Substitutions in an antibody Fv modelled against LytR

The target is the sensory transduction protein LytR from Eubacteriales, possibly a single domain of it: MRKLAVQINNNYAFINPQNIILITRKDRKSVIYSVSKTYSVNESLGRLEQLLDNVSFFRCHKGYIVNVEMVAEFTPYGNKTYLVTLMNTNETALITIDKAKEFRQKYCLE

The starting Fv, with its heavy chain (HC) and light chain (LC) each numbered sequentially, is: VH: EVQLQQSGAELVKPGASVKLSCTASGFIFTNYVMHWVKQRPEQGLEWIGRIQPKYGLTKYDPKFQGKATITADTSSNSAYLQLSSLTSEDTAVYYCSRSVNYATIDYWGQGTLVTVSA VL: DIQMTQSPSSLSASLGGKVTITCKASQDISIHLAWYQHKPGKGPRLLIHYAKILGPGIPSRFSGSGSGRDYSFSISNLEPEDIATYYCLQSKDLLTFGGGTKLEIK

Backbone model:
Amino acid sequence: MRKLAVQINNNYAFINPQNIILITRKDRKSVIYSVSKTYSVNESLGRLEQLLDNVSFFRCHKGYIVNVEMVAEFTPYGNKTYLVTLMNTNETALITIDKAKEFRQKYCLE
Amino acid sequence: EVQLQQSGAELVKPGASVKLSCTASGFIFTNYVMHWVKQRPEQGLEWIGRIQPKYGLTKYDPKFQGKATITADTSSNSAYLQLSSLTSEDTAVYYCSRSVNYATIDYWGQGTLVTVSA
Amino acid sequence: DIQMTQSPSSLSASLGGKVTITCKASQDISIHLAWYQHKPGKGPRLLIHYAKILGPGIPSRFSGSGSGRDYSFSISNLEPEDIATYYCLQSKDLLTFGGGTKLEIK
């Protein structure tokens, strides 16, 4: 499995994508939540989206990329959005109604 | 049917150790986080800690570090709570429970009474 | 450490009535709040998670609300089966239970 290379300040870290749960933005940095560790990296969500495969990772919201295998539940939460709960973390994401339909069409047995 | 079957009541002496078990059935054990929760007589619930069996990762409430050790065995779909250096304050019912994430505990075992008595 | 202050510690109400229980967190827990029912001899039962979302199979006479540090839980149309102790649980950072509320029906 190819590793994700990211820049943390002036250094590089190499992350196994299988361990990534979700990626979001915080304080002008992308925050990668993995099973055991959290990374605050220089790359944008858009750049990380390009680097990650689009079968295993899904840009579910302008502010979130999720590992599809870690998605547990979509719950109605706000106006035209769902709360996304994820395995092995207390972190959550958001998904728009249109992206939730896309997710179901691409990844779910229906 | 989801079940969390806990081991039977324990009567133990101060200073000893005890190991409680919780065996899961009706779900894929490695997809869930397992928790242990303490309830002293006529008192509320206290979270002890959790284990992610797939990864072997644990987390404890600071009050239980050094007291509690949580382990899991994926071949037997079981989680364990070991309590060391027992005192009367360890007399309680101990629950195992599960969640798919760290937040939503949706199933609980029946509880195991541990009595610490000289 | 996030501390949870649950009120009241006990209450008594009539069948068919409504009760409200509150929990206050020592810091913002961003809706990471659940409510549990606990009866003697059984493990607790999930009623509500993420402050307001009903658990599976939970009737709508149970409800929850709140955000930030302040959360409340209500039972309407009280039934005899509702005699129990109720707990809130924060899951923002580690897990912390409220002190519990013992409900009796007179």

All structures and binding effects described here are predicted by computer, not measured.

The first candidate carries HC Y102H in CDR-H3, where the tyrosine lies against target N88, T89 and N90 and hydrogen-bonds to the backbones of N88 and T89. Predicted binding is reduced relative to the starting design, which remains the incumbent. No reliable pose emerges, but the polar imidazole may suit this loop poorly.

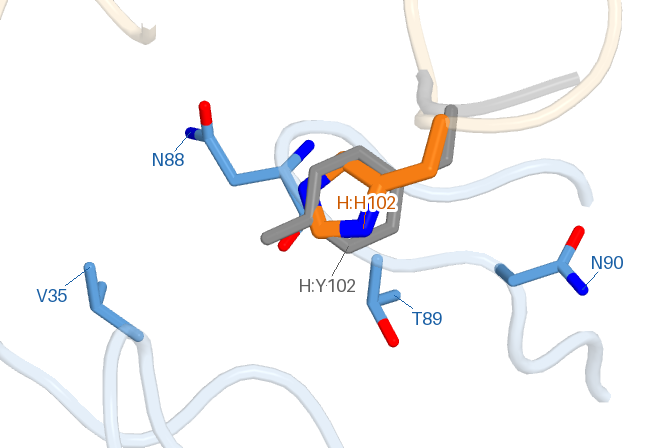
HC Y102H near target V35, N88, T89 and N90, with the old side chain gray, the new one orange and target residues blue. These views use one predicted model apiece and draw its polar contacts as dashes; some don't hold up in repeat predictions, and the text doesn't count them.

The next candidate combines HC L57Y, LC S30D and LC H32F. HC L57 rests on target V35 and S36, LC S30 has no stable contact, and LC H32 hydrogen-bonds to the target N90 backbone. Predicted affinity is lower. The pose is uncertain, and although phenylalanine cannot form histidine's hydrogen bond, no single substitution can be blamed.

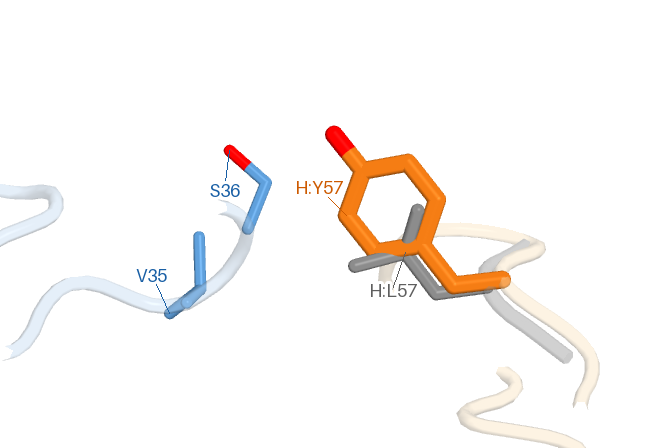
HC L57Y with target V35 and S36.

LC S91R replaces a CDR-L3 serine whose backbone hydrogen-bonds to target N90. Predicted binding is reduced, and the complex cannot be placed reliably. A long, charged side chain may not fit where serine does.

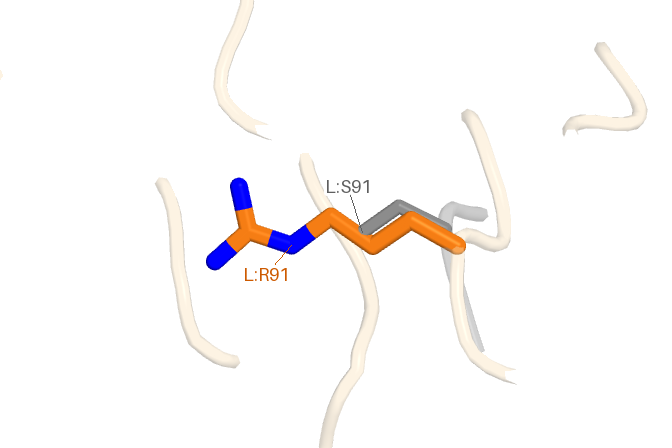
LC S91R, with no target residue near enough to draw.

HC L57A, HC Y102F and LC H32L together alter residues that touch target V35 and S36, N88 through N90, and the N90 backbone, respectively. This candidate has lower predicted affinity and no dependable pose. It removes nonpolar bulk and polar groups at once, so the cause is unresolved.

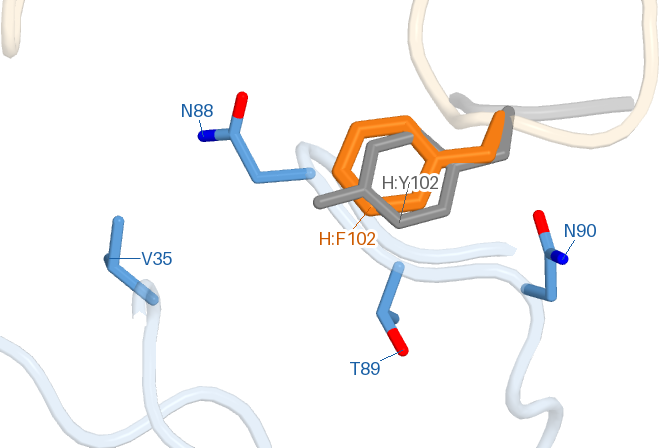
HC Y102F with target V35, N88, T89 and N90.

Another candidate joins HC Y55F, LC I53K and LC S91K, at residues that contact target V35, T75 and N90, respectively. Predicted binding is greatly reduced. The model settles on no clear pose; the added positive charges may contribute, but neither lysine is tested alone.

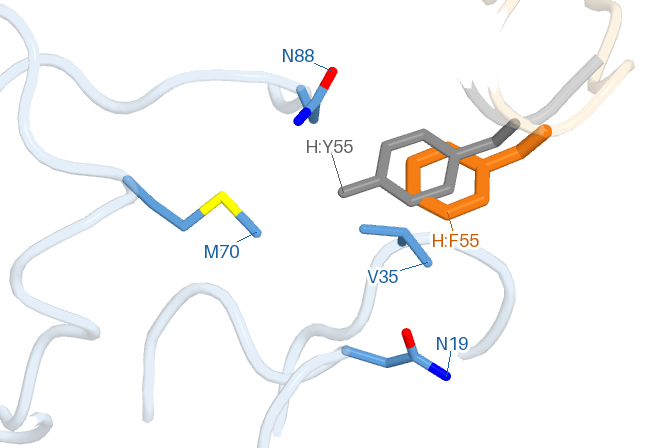
HC Y55F with target N19, V35, M70 and N88.

LC H32N changes only the CDR-L1 histidine that bonds to the target N90 backbone. Predicted affinity is lower, with the pose in doubt. Asparagine can also donate a hydrogen bond, so the reach or shape of the imidazole may matter.

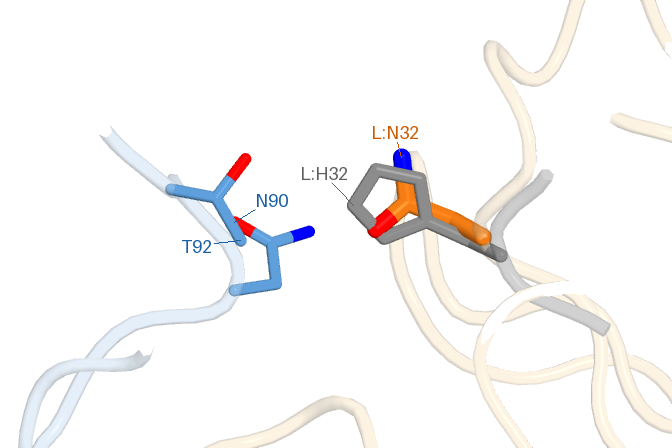
LC H32N with target N90 and T92.

HC V100G removes a CDR-H3 side chain that contacts target A72 and M87, at a residue that pairs backbone to backbone with target N88. Predicted binding is essentially unchanged, and the incumbent stays. Glycine only grazes target L86, M87 and N88, while LC I53 gains contact with target Y77. Valine's packing may contribute little, or the new contact may offset its loss.

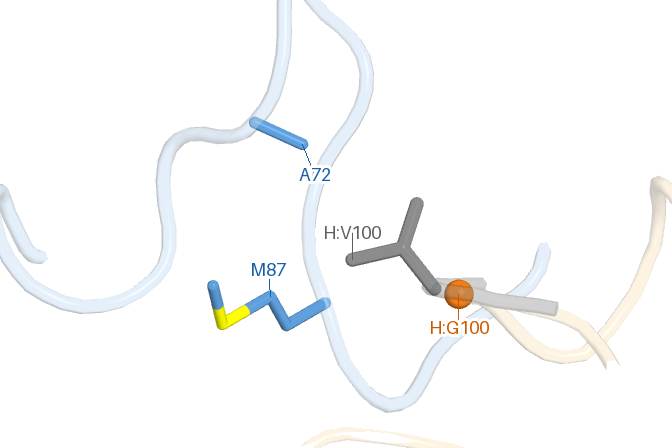
HC V100G with target A72 and M87.

HC N101M replaces an asparagine in marginal contact with target T85, L86, N88 and T89. Predicted affinity is much lower, and no trustworthy pose results. The light contacts do not explain so large an effect; the asparagine may shape CDR-H3 or occupy a space too tight for methionine.

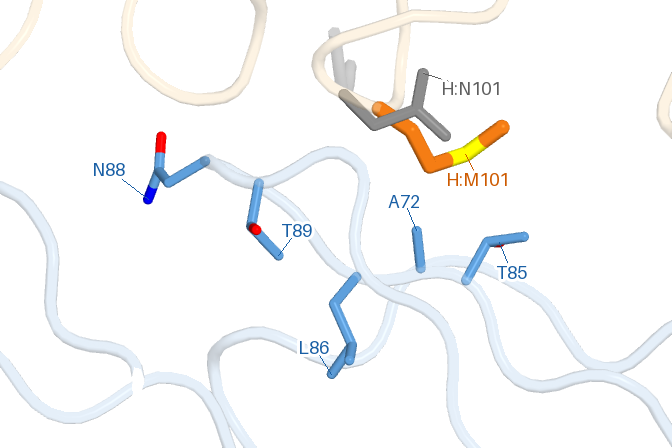
HC N101M with target A72, T85, L86, N88 and T89.

In CDR-H2, HC Q52R replaces a glutamine that hydrogen-bonds to target N88. The result is reduced predicted binding. The pose is unresolved, though arginine may be too long or too charged for this site.

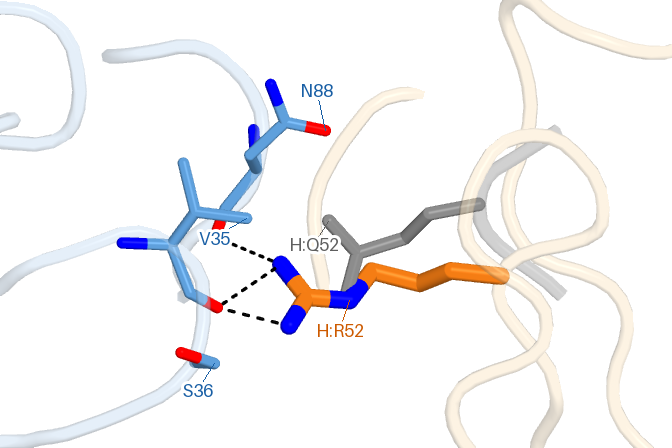
HC Q52R with target V35, S36 and N88.

HC V100I adds a carbon to the valine lying against target A72 and M87. Predicted binding is greatly improved, and this candidate becomes the incumbent. Isoleucine keeps that packing and the backbone bond to target N88. HC N31 now meets target M87, and HC N101 takes over from LC Y50 in packing against target T85. The larger side chain probably fills the nonpolar patch better than valine or glycine does.

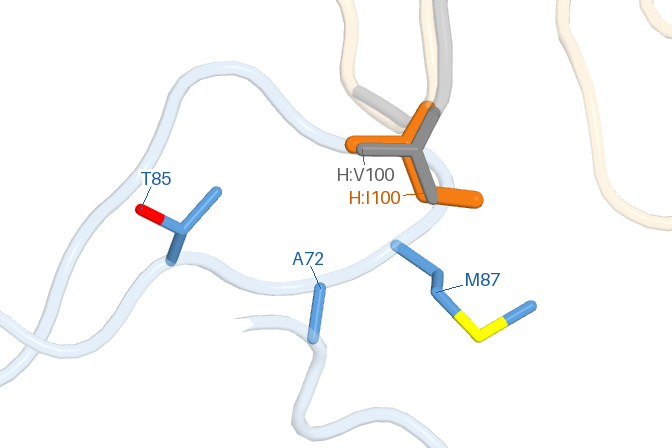
HC V100I with target A72, T85 and M87.

LC H49Y changes a framework residue that only brushes target E73. Predicted affinity is much higher, so the substitution joins HC V100I in the incumbent. The tyrosine hydrogen-bonds to target E73, and neighbouring LC Y50 gains a hydrogen bond to target T85. The longer side chain probably brings a donor within reach of the glutamate.

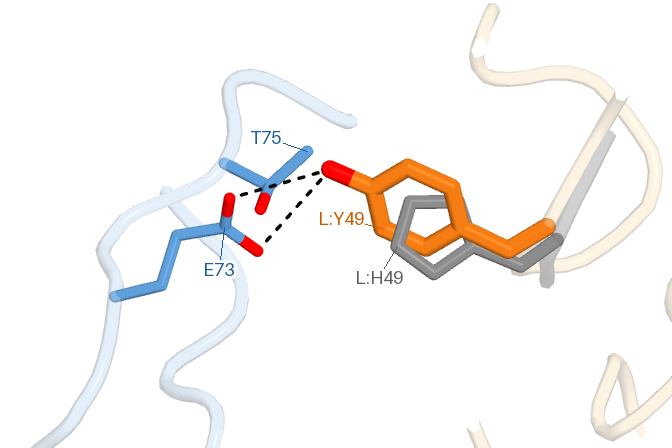
LC H49Y with target E73 and T75.

HC P53V, HC Y102A and LC A51V are introduced together. HC P53 has no persistent contact, HC Y102 lies along target N88 through N90, and LC A51 grazes target Y77. Predicted binding is improved, and all three are carried forward. Alanine loses contact with target N88 but retains T89, including the backbone bond, and N90; neither valine adds a contact. HC Y55 now touches target N88, LC I31 reaches target L83, and LC H32 gains a hydrogen bond to target N90. The credit cannot be divided, but the ring at HC 102 appears dispensable here.

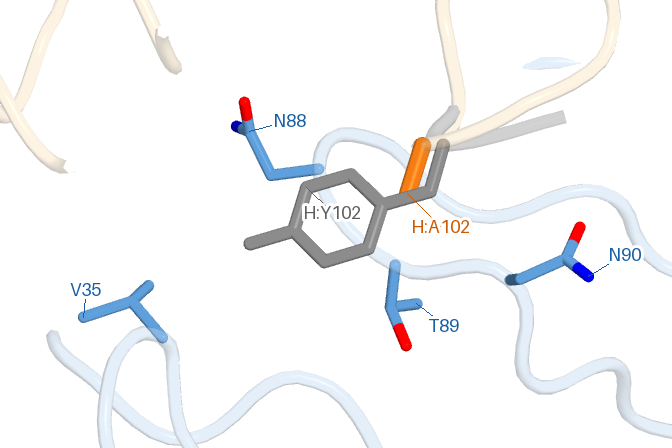
HC Y102A with target V35, N88, T89 and N90.

LC Y50M replaces a CDR-L2 tyrosine that contacts target L83 and T92, hydrogen-bonds to T85 and bonds through its backbone to Y77. Predicted affinity is lower than the incumbent's. Methionine keeps only target L83, and HC A102 loses its packing against target N90. A flexible side chain without a hydroxyl probably cannot span this mixed polar and nonpolar surface.

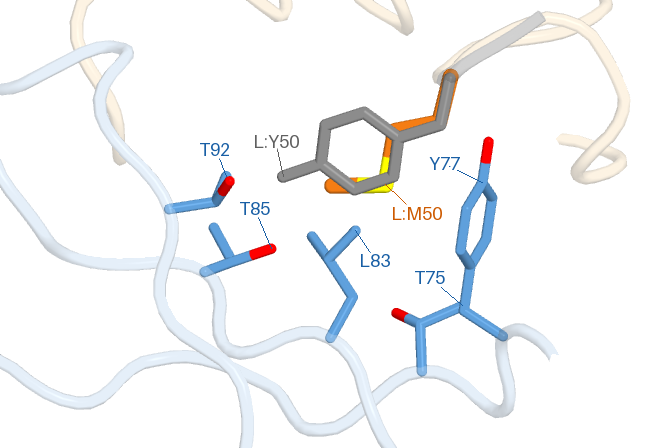
LC Y50M with target T75, Y77, L83, T85 and T92.

HC Q52N, HC N101L and LC Y50F form the next candidate. HC Q52 now only skims target V35 and N88, HC N101 rests on target T85, and LC Y50 hydrogen-bonds to that threonine. Predicted binding is sharply reduced, with no credible pose. The loss fits the earlier methionine results at HC 101 and LC 50, but cannot be assigned to one substitution.

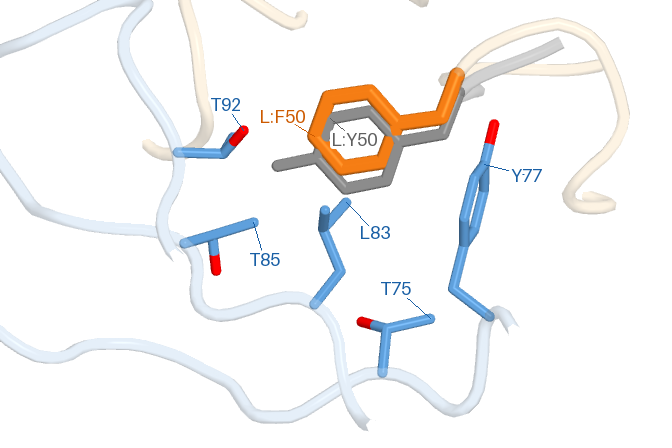
LC Y50F with target T75, Y77, L83, T85 and T92.

HC A103G removes a methyl group that touches target N90. Predicted affinity is about the same, and the incumbent is retained. Glycine makes no lasting contact, HC V33 replaces HC Y55 against target N88, and the LC hydrogen bonds to target N90 rearrange. These exchanges may roughly cancel.

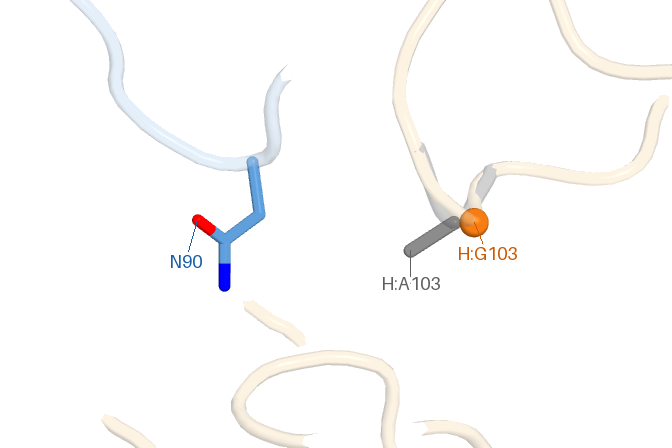
HC A103G with target N90.

HC A102G trims the alanine that contacts target T89 and N90 and pairs with the T89 backbone. Predicted binding is effectively unchanged, so alanine stays. Glycine loses these contacts, and some nearby ones lapse, but HC N101 forms backbone bonds with target T89 and N90. The loop seems to compensate through its neighbouring residue.

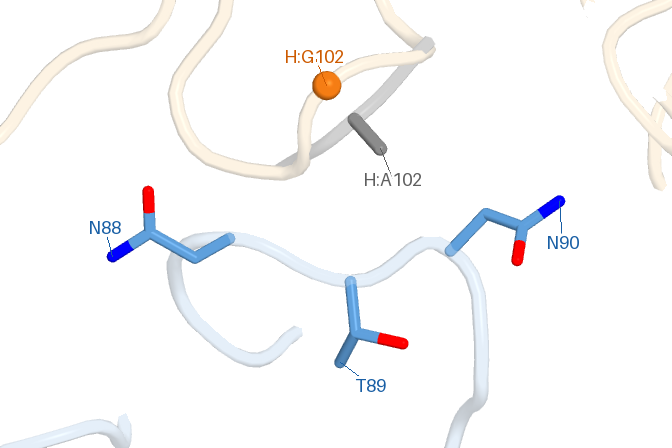
HC A102G with target N88, T89 and N90.

HC A102L enlarges the same alanine beside target T89 and N90. Predicted affinity is again similar, leaving the incumbent in place. Leucine keeps the backbone bond and adds packing against target N88, to which HC Q52 regains its hydrogen bond, while LC H32 and LC S91 each lose a bond to target N90. Gains and losses appear to balance.

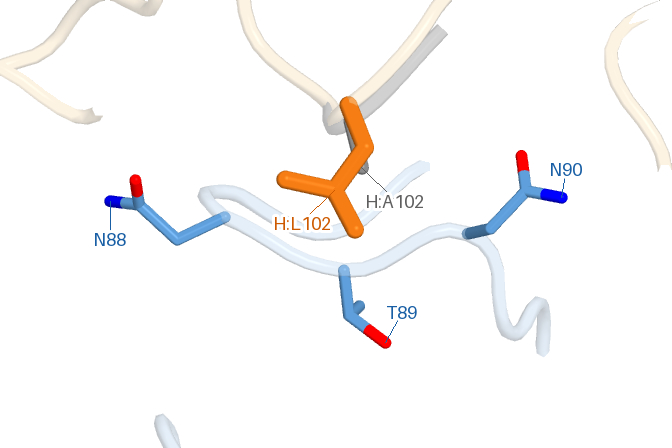
HC A102L with target N88, T89 and N90.

The best design carries HC P53V, V100I and Y102A with LC H49Y and A51V, and has a confidently modelled interface and much higher predicted affinity than the start: VH: EVQLQQSGAELVKPGASVKLSCTASGFIFTNYVMHWVKQRPEQGLEWIGRIQVKYGLTKYDPKFQGKATITADTSSNSAYLQLSSLTSEDTAVYYCSRSINAATIDYWGQGTLVTVSA VL: DIQMTQSPSSLSASLGGKVTITCKASQDISIHLAWYQHKPGKGPRLLIYYVKILGPGIPSRFSGSGSGRDYSFSISNLEPEDIATYYCLQSKDLLTFGGGTKLEIK

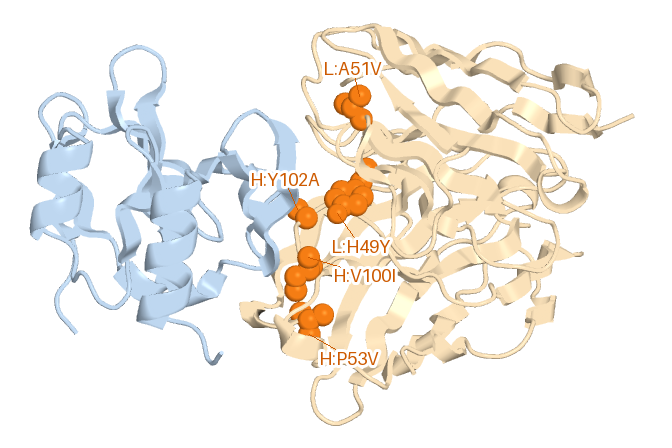
The whole final complex, with the target pale blue, the binder pale orange and side chains that differ from the start as orange spheres.

Against this target, the predictions favor a CDR-H3 that pairs with the backbone of the N88 to N90 loop, with isoleucine at HC 100 covering target A72 and M87. On the target's strands, they favor tyrosine at LC 49 to reach E73, and tyrosine at LC 50 to bond to T85 while packing against L83 and T92. LC H32 and the small LC S91 hold target N90, while HC Y55 and L57 cover target V35. HC 102 accepts glycine, alanine or leucine in the improved design, and HC 103 tolerates glycine. The predictions disfavor long nonpolar replacements for HC N101, large basic residues at HC 52 or LC 91, the tested replacements for LC H32 and Y50, and, in the starting design, histidine at HC 102.